# Minibinder design against a Saccharibacillus methyltransferase domain protein

The target is the methylated-DNA-[protein]-cysteine S-methyltransferase DNA binding domain-containing protein from Saccharibacillus.

Target sequence: MNEKERLRAEFDAEFLKELEAAEAEERQAAGRIADEEYSTAEQEWQALAPFTRAVVETIRAIPRGKVMSYGQVAAAAGSPRGARQVVRILHTLSRKYALPWHRVVNIRGEIALDEHGGGGEQQERLEAEGVEFGLGGKIDLSRYRHDGDS

Starting minibinder: SDEEEAERLYRRAMRLARELRGELPERDPDRIFLNHLMNLARTDDEEERRRVYEDIIRFVEEVRRRRAQ

The two are predicted to dock like this:
């Protein structure tokens, strides 16, 4: 190997090192973007605890014009004592999974009322679905409760 | 007594909840969650009710901490 070939080899090695560094950065950026897209919907859904997934599925399955109590949702999802976790799930996942959060009420058929006795957006959504509010702002669960059976 | 302590807990939780709710827009996710907690607290089970009141206080404190930044 003569002097010119040795110098070319040294130049090529340095260039290849720079090219490998640029490709590594590009792969890392591409991988980070792809991992982010790949990890959003599908991985996040599969990473949910089984109870949490069951709660999300139970709430999404409540038909228009029907309601369930927090305790009913928890029981249908496999943990009858999980009503507080149902509320936490409603808070953290309602927007993400487009949950019909307005269809979940207490065991008495009540929703939270403001200082003037109005039920706000929850009442508006339920009324738009055909749910009637009785005296004192209570929903007649004998008419509107969804059983949650499948 | 346990009953006096529970009553103080209830009154504090409900006061904090109403104050925060009045500061939040109607469609704010924190307001919706607060409404669900307040509604869950209307249970006949005293132990569950106490835990929900504790959840309300912790939630209000967390929201206030978040919004102070």
């Amino acid at each position: 190997m003569n002097e010119k070939e040795r110098l070319r080899a040294e130049f090529d090695a340095e260039f290849l090192k720079e090219l490998e560094a640029a490709e590594a950065e590009e792969r890392q950026a591409a991988g980070r973007i792809a991992d982010e897209e790949y990890s959003t919907a599908e991985q996040e859904w599969q990473a949910l605890a089984p109870f949490t997934r069951a709660v999300v599925e139970t709430i999404r399955a409540i038909p228009r014009g029907k309601v369930m109590s927090y305790g009913q949702v928890a029981a249908a999802a496999g943990s009858p004592r999980g009503a507080r976790q149902v509320v936490r799930i409603l808070h953290t996942l309602s927007r993400k999974y487009a949950l019909p959060w307005h269809r979940v009420v207490n065991i008495r058929g009540e929703i939270a009322l403001d200082e003037h006795g109005g039920g706000g957006e929850q009442q508006e959504r339920l009324e738009a679905e055909g749910v009637e509010f009785g005296l004192g702002g209570k929903i007649d669960l004998s008419r509107y409760r969804h059983d949650g059976d499948s | 007594s346990d009953e006096e302590e529970a009553e103080r807990l209830y009154r504090r939780a409900m006061r904090l909840a109403r104050e925060l709710r009045g500061e939040l827009p109607e469609r704010d996710p924190d307001r919706i969650f607060l409404n669900h907690l307040m509604n869950l607290a209307r249970t006949d089970d005293e132990e569950e009710r106490r835990r929900v009141y504790e959840d309300i206080i912790r939630f209000v404190e967390e929201v206030r901490r978040r919004r102070a930044q």

Nothing here is measured in a lab: the structures and the effect of every mutation are computed predictions.

## Helix 2 and its neighbours

When N35E and H36G are introduced into the binder's second helix, the predicted complex is much weaker. In the starting design, N35 rests against the target's A112. H36 sits among the target's Y70, V87, L90 and V104, and hydrogen-bonds to Y70 and the backbone of W101. The mutant cannot be placed reliably on the target. Glycine would empty that pocket and loosen the helix, but the new charge at 35 may share the blame.

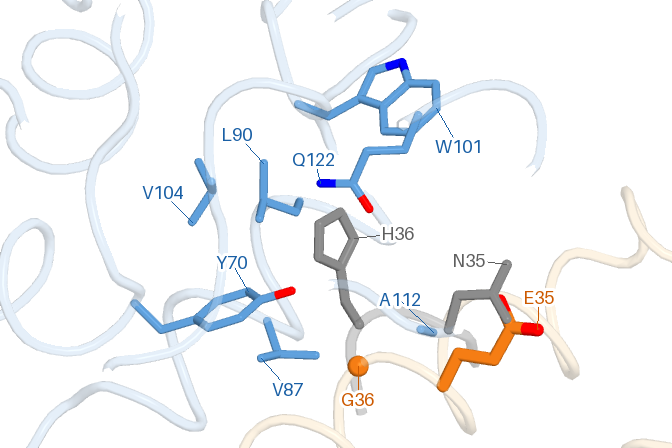
H36G and N35E near the target's Y70, V87, L90, W101, V104 and A112, with old side chains gray, new ones orange and target residues blue. The close-ups each come from a single predicted structure, whose polar contacts are dashed; the text counts only contacts that most of the models share.

The I32E, D55N mutant is expected to bind far more weakly than the starting design. The binder's I32, in helix 2, lies against the target's W101, while D55, in helix 3, forms a salt bridge with the target's R84. No trustworthy binding mode emerges for the mutant. A carboxylate is a poor partner for a tryptophan face and asparagine cannot form a salt bridge, so either change could be responsible.

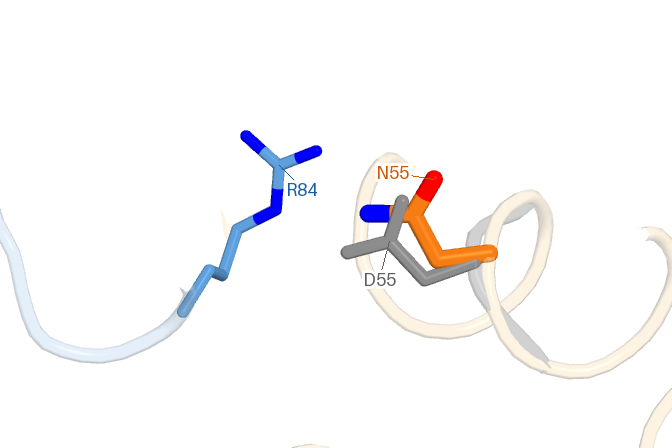
D55N beside the target's R84, with the mutant laid onto the earlier design's pose.

E26R, in the loop before helix 2, is flagged as making no likely difference to affinity. The binder's E26 touches the target's E121 and hydrogen-bonds to its backbone, but lies near the like-charged E124. Arginine gives up the E121 contacts and pairs with E124. Elsewhere, the binder's H36 loses its bond to the target's W101 backbone, and R58 is no longer close to the target's R84. Gains and losses may cancel, and the starting design stays.

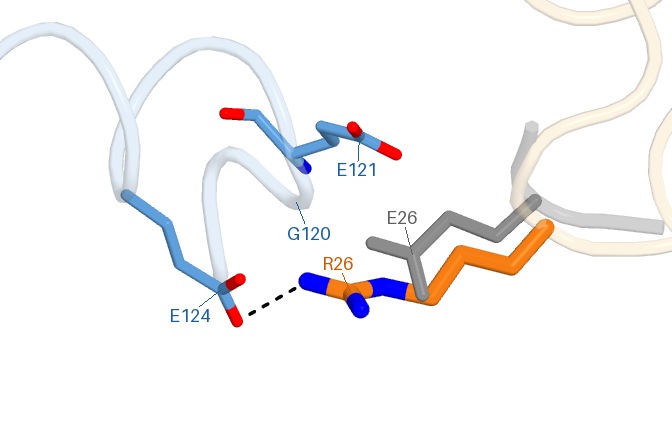
E26R beside the target's G120, E121 and E124.

The model predicts that N39A, in helix 2, strengthens the interface. The asparagine hydrogen-bonds to the target's Y70, N106 and E110 backbone. Alanine keeps only the main-chain bond to N106 and the contact with I111. The binder's R42 gains a backbone hydrogen bond to the target's R108, while L40 slips off the target's V87. Asparagine's bonds may not repay the cost of burying a polar group, and a small, helix-favoring residue may seat better. This mutant becomes the best design so far.

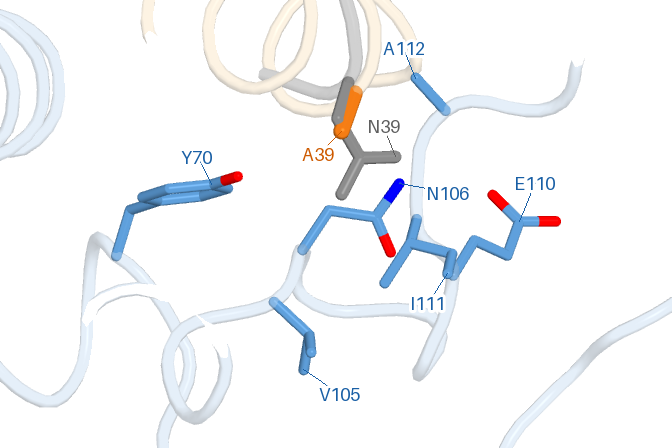
N39A among the target's Y70, N106, E110, I111 and A112.

## The edges of the interface

With R21F and R42I, predicted binding weakens sharply. The binder's R21, in helix 1, hydrogen-bonds to the backbone of the target's L113, whereas phenylalanine finds no lasting partner. R42, late in helix 2, has a salt bridge to the target's E110 and the backbone bond to R108; isoleucine merely leans on R108. New packing of the binder's H36 on W101 and L40 on V87 does not compensate. Lost polar anchors are a plausible cause, though their shares cannot be separated.

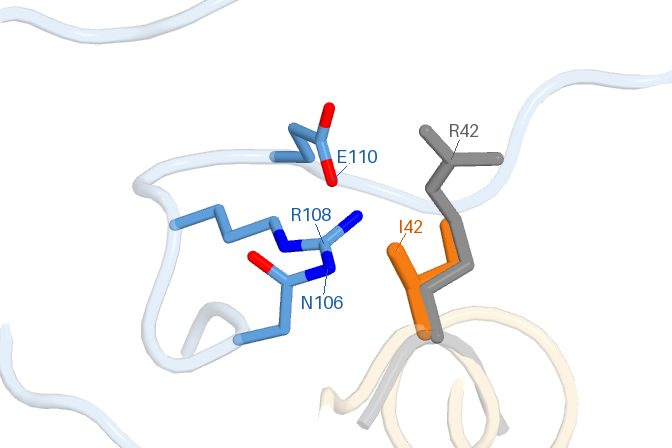
R42I beside the target's N106, R108 and E110.

When E26R is introduced again, now on top of N39A, the modelled complex is about as tight as before. The binder's arginine trades a backbone hydrogen bond and charge repulsion at the target's E121 for salt bridges to E121 and E124. The charges match better, but ion pairs at a protein surface compete with water and may be worth little. The mutation is not kept.

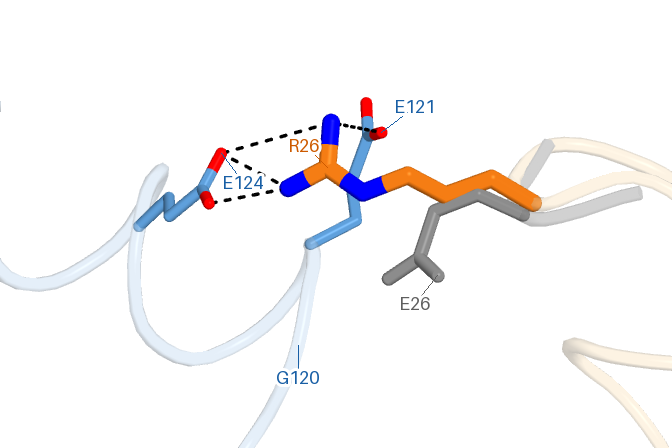
E26R on the N39A background, near the target's G120, E121 and E124.

The E26R, F33Y mutant is expected to bind more strongly than the best design so far. R26 again pairs with the target's E121 and E124. In helix 2, the binder's Y33 covers the target's V87 and H91, just as phenylalanine does. Since E26R alone has no clear effect, the gain points to F33Y or to the combination. The hydroxyl may suit a partly polar rim, but no new contact explains the result. Both mutations are carried forward with N39A.

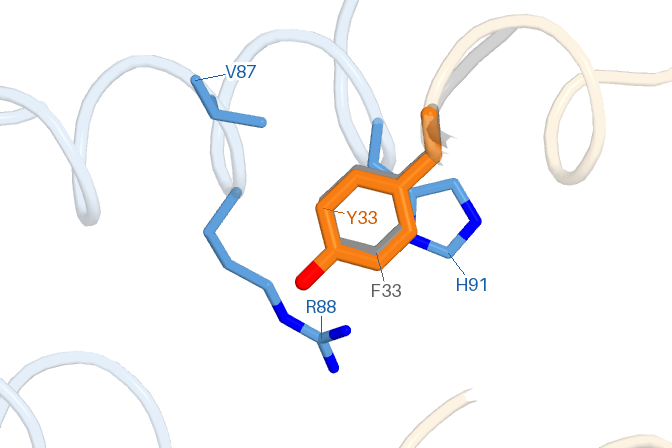
F33Y against the target's V87, R88 and H91.

## Helix 3 and the central contacts

R51G, in helix 3, is flagged as probably neutral for affinity. The binder's R51 lies against the target's R84, bringing like charges together. Glycine removes both the packing and the repulsion, and its backbone hydrogen-bonds to R84. Those effects, along with glycine's cost to a helix, may balance out. The best design so far keeps R51.

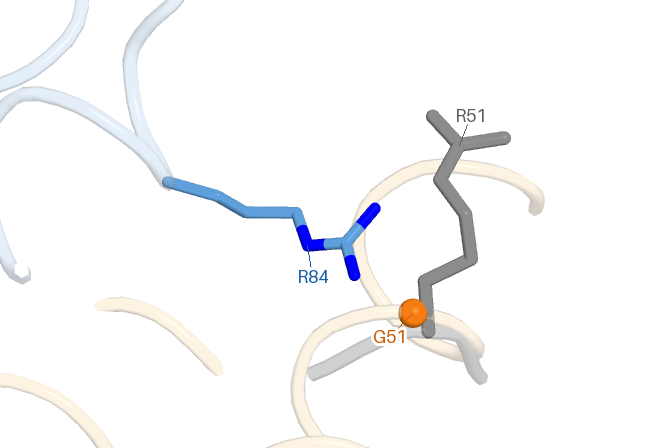
R51G beside the target's R84.

The model predicts that I32L with E48K greatly weakens the interface. The binder's I32 is the partner of the target's W101, while E48, in helix 3, only grazes the target's A83. The mutant has no dependable pose to inspect. Leucine is as hydrophobic as isoleucine, so any penalty there would presumably come from shape. Lysine, meanwhile, adds positive charge in the vicinity of the target's R84. Neither explanation is tested alone.

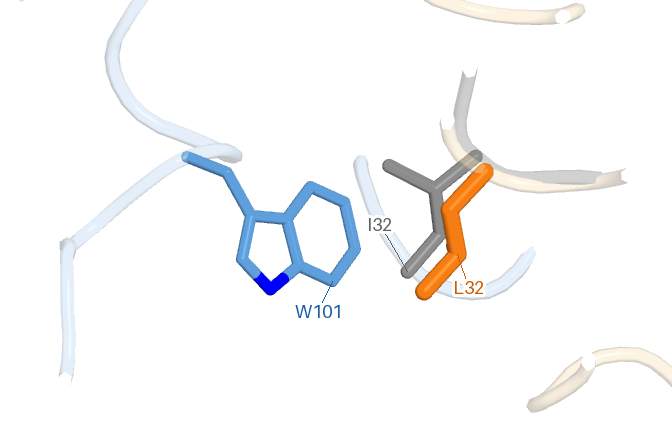
I32L beside the target's W101, with the mutant laid onto the earlier design's pose.

With the reversion R26E, predicted binding holds steady. The binder's loop loses its salt bridges to the target's E121 and E124, and the glutamate only brushes G120 and E121. Because this mutant retains Y33, it supports tyrosine as the main source of the earlier gain. R26 stays in the best design so far, though it appears dispensable.

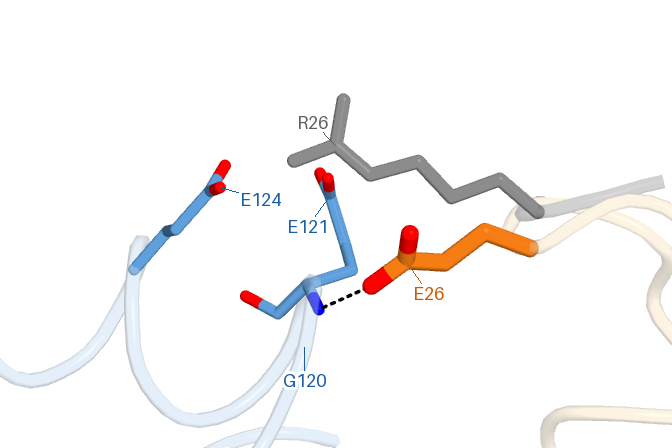
R26E near the target's G120, E121 and E124.

When A39E and L40D are introduced into helix 2, the computed complex is far weaker. The binder's A39 fits against the target's Y70 and I111, and L40 fills the space bounded by Y70, A83, R84 and V87. No convincing pose is found for the mutant. Together, the mutations would force carboxylates into close, largely nonpolar packing, at a cost that nearby R84 apparently cannot offset.

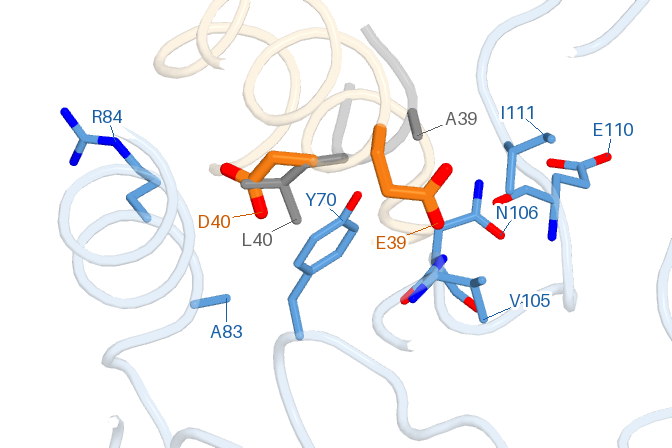
A39E and L40D near the target's Y70, A83, R84, N106 and I111, with the mutant laid onto the earlier design's pose.

The V52T mutant will presumably bind on par with the best design so far. The binder's V52, in helix 3, presses on the target's R84, while threonine, similar in shape but more polar, makes only glancing contact. This packing seems to contribute little, and V52 is retained.

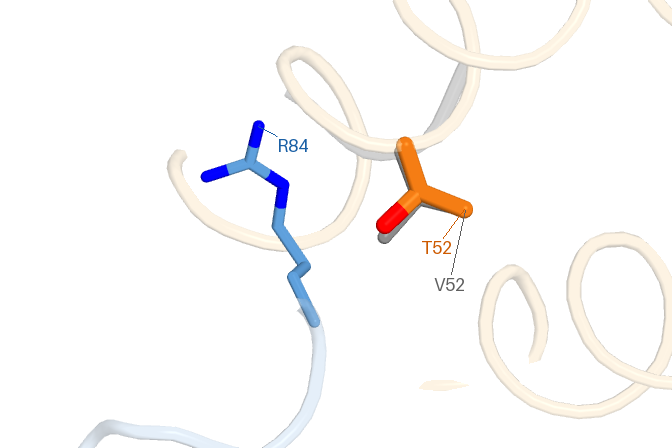
V52T beside the target's R84.

## Helix 1 and the charged rim

E7R with R51G is flagged as unlikely to shift affinity. Position 7, in the binder's first helix, has no persistent contact with the target as either glutamate or arginine. G51 again replaces side-chain contact with the target's R84 by a backbone hydrogen bond. The result matches R51G alone, suggesting that the charge at 7 matters little. Neither mutation is adopted.

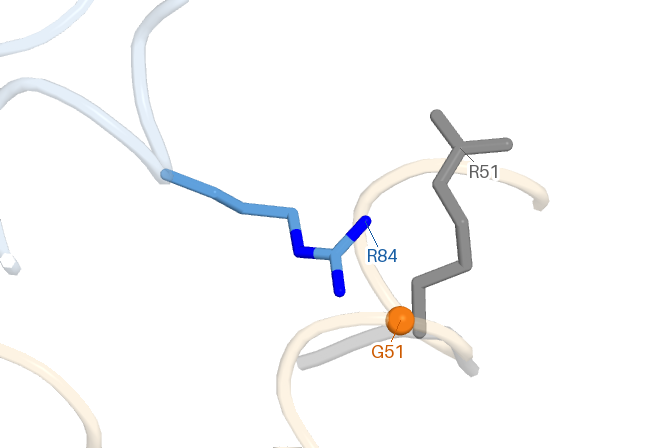
R51G in the E7R, R51G mutant, beside the target's R84.

The model predicts that R11E with R51G leaves the interface about as strong as before. The binder's position 11, also in helix 1, stays clear of the target with either side chain, and G51 repeats its backbone bond to the target's R84. Charge reversal in either direction thus seems tolerated on this part of helix 1. The best design so far is unchanged.

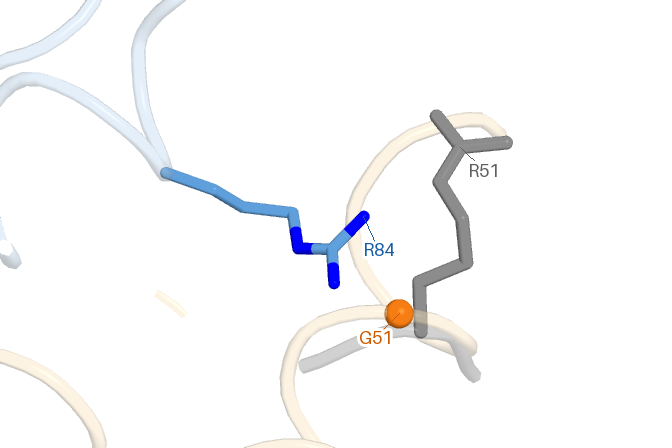
R51G in the R11E, R51G mutant, beside the target's R84.

With R27E and R42Q, binding is expected to stay level. In the binder's loop, position 27 still touches the target's E121, but a salt bridge becomes a like-charge pairing, and R26 loses its own bridge to E121. Q42 gives up the salt bridge to the target's E110 and the repulsion with R108, while keeping the backbone bond to R108. The loss with R21F and R42I is therefore hard to blame on the E110 bridge alone; R21F or the branched isoleucine looks more likely. Neither R27E nor R42Q is kept.

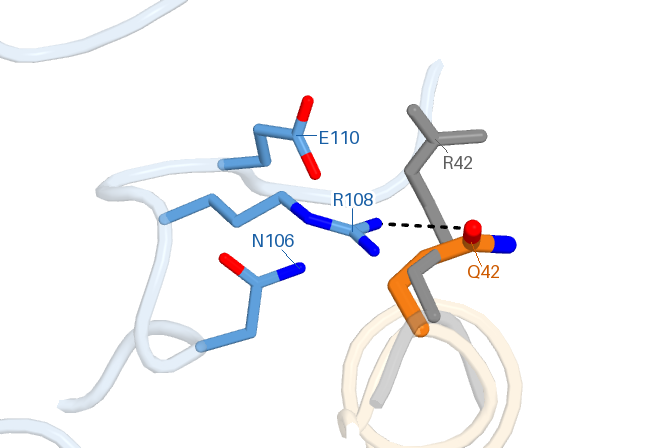
R42Q beside the target's N106, R108 and E110.

When R26V and R51Y are introduced, the predicted complex is no tighter or looser. V26 makes only faint contact with the target's E121 and cannot form the arginine's salt bridges. Y51 lies against the target's R84 without charge repulsion and also reaches the target's R8. The effects could offset each other, but both positions have already proved tolerant. The best design so far stands.

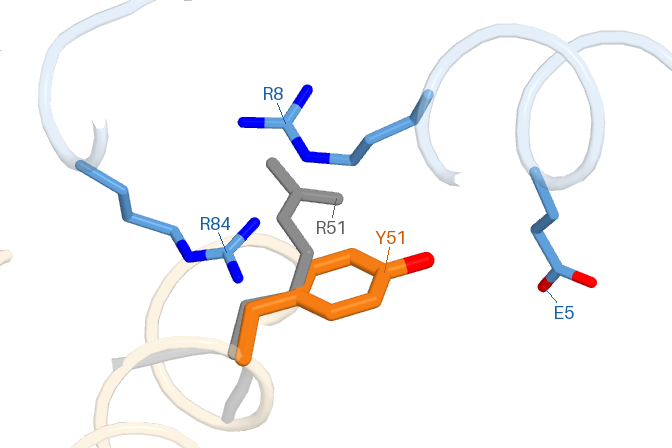
R51Y near the target's E5, R8 and R84, with the old binder laid onto the new pose.

The R26L, D55S mutant is expected to bind more weakly than the best design so far. L26 loses the salt bridges and only skims the target's E121. S55 hardly reaches the target's R84, which now pairs with the binder's E48. Since position 26 tolerates glutamate and valine, losing D55 is the likelier cause, with E48 an incomplete substitute, although D55S is never tested alone. The mutant is set aside.

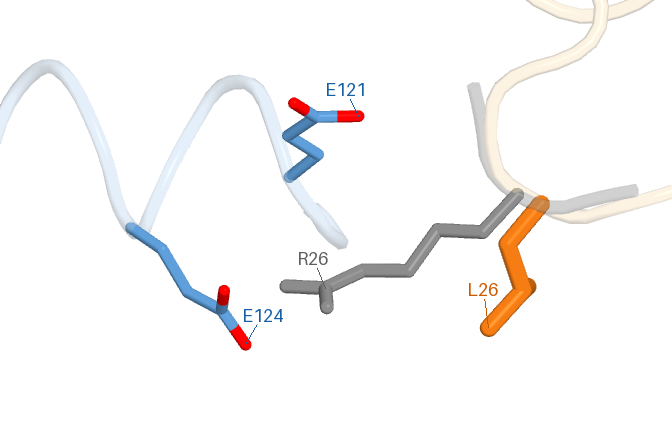
R26L near the target's E121 and E124.

## The final design

The best design overall carries E26R, F33Y and N39A. Its interface is modelled with confidence, and its predicted binding is much stronger than that of the starting design.

Final sequence: SDEEEAERLYRRAMRLARELRGELPRRDPDRIYLNHLMALARTDDEEERRRVYEDIIRFVEEVRRRRAQ

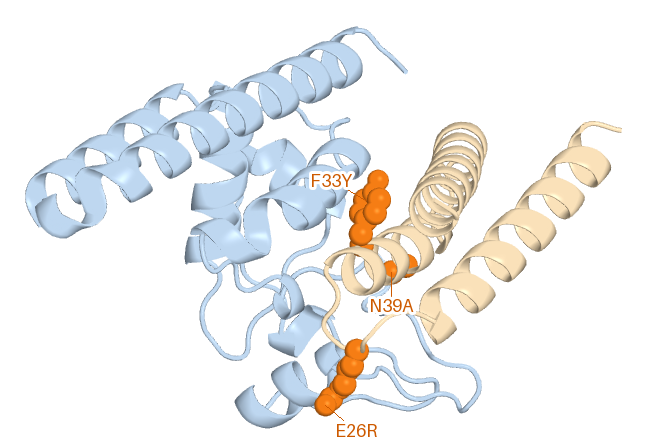
The final complex, with the target pale blue, the binder pale orange and the side chains that differ from the start as orange spheres.

## What the target wants

The predictions favor an interface carried by the binder's helix 2. A small alanine suits position 39, against the target's Y70 and I111, and tyrosine suits 33, over V87 and H91. They also favor keeping isoleucine at 32 against the target's W101, histidine at 36 to bond with Y70, and leucine at 40 beside A83 and V87. The evidence for these last three comes only from paired mutations.

Around that core, the predictions favor aspartate at the binder's position 55, facing the target's R84, and, more tentatively, arginine at 21, reaching the L113 backbone. Position 42 accepts arginine or glutamine. Binder positions 7, 11, 26, 27, 51 and 52 tolerate the substitutions tried in the neutral mutants, and extra salt bridges to the target's E121 and E124 bring no clear predicted gain.

The changes to avoid, each seen in a pair with weaker predicted binding, are acids in the packed face of helix 2, glycine at 36, removal of the charge at 55, and hydrophobic replacements for R21 and R42. Even the conservative-looking I32L deserves caution, at least alongside E48K.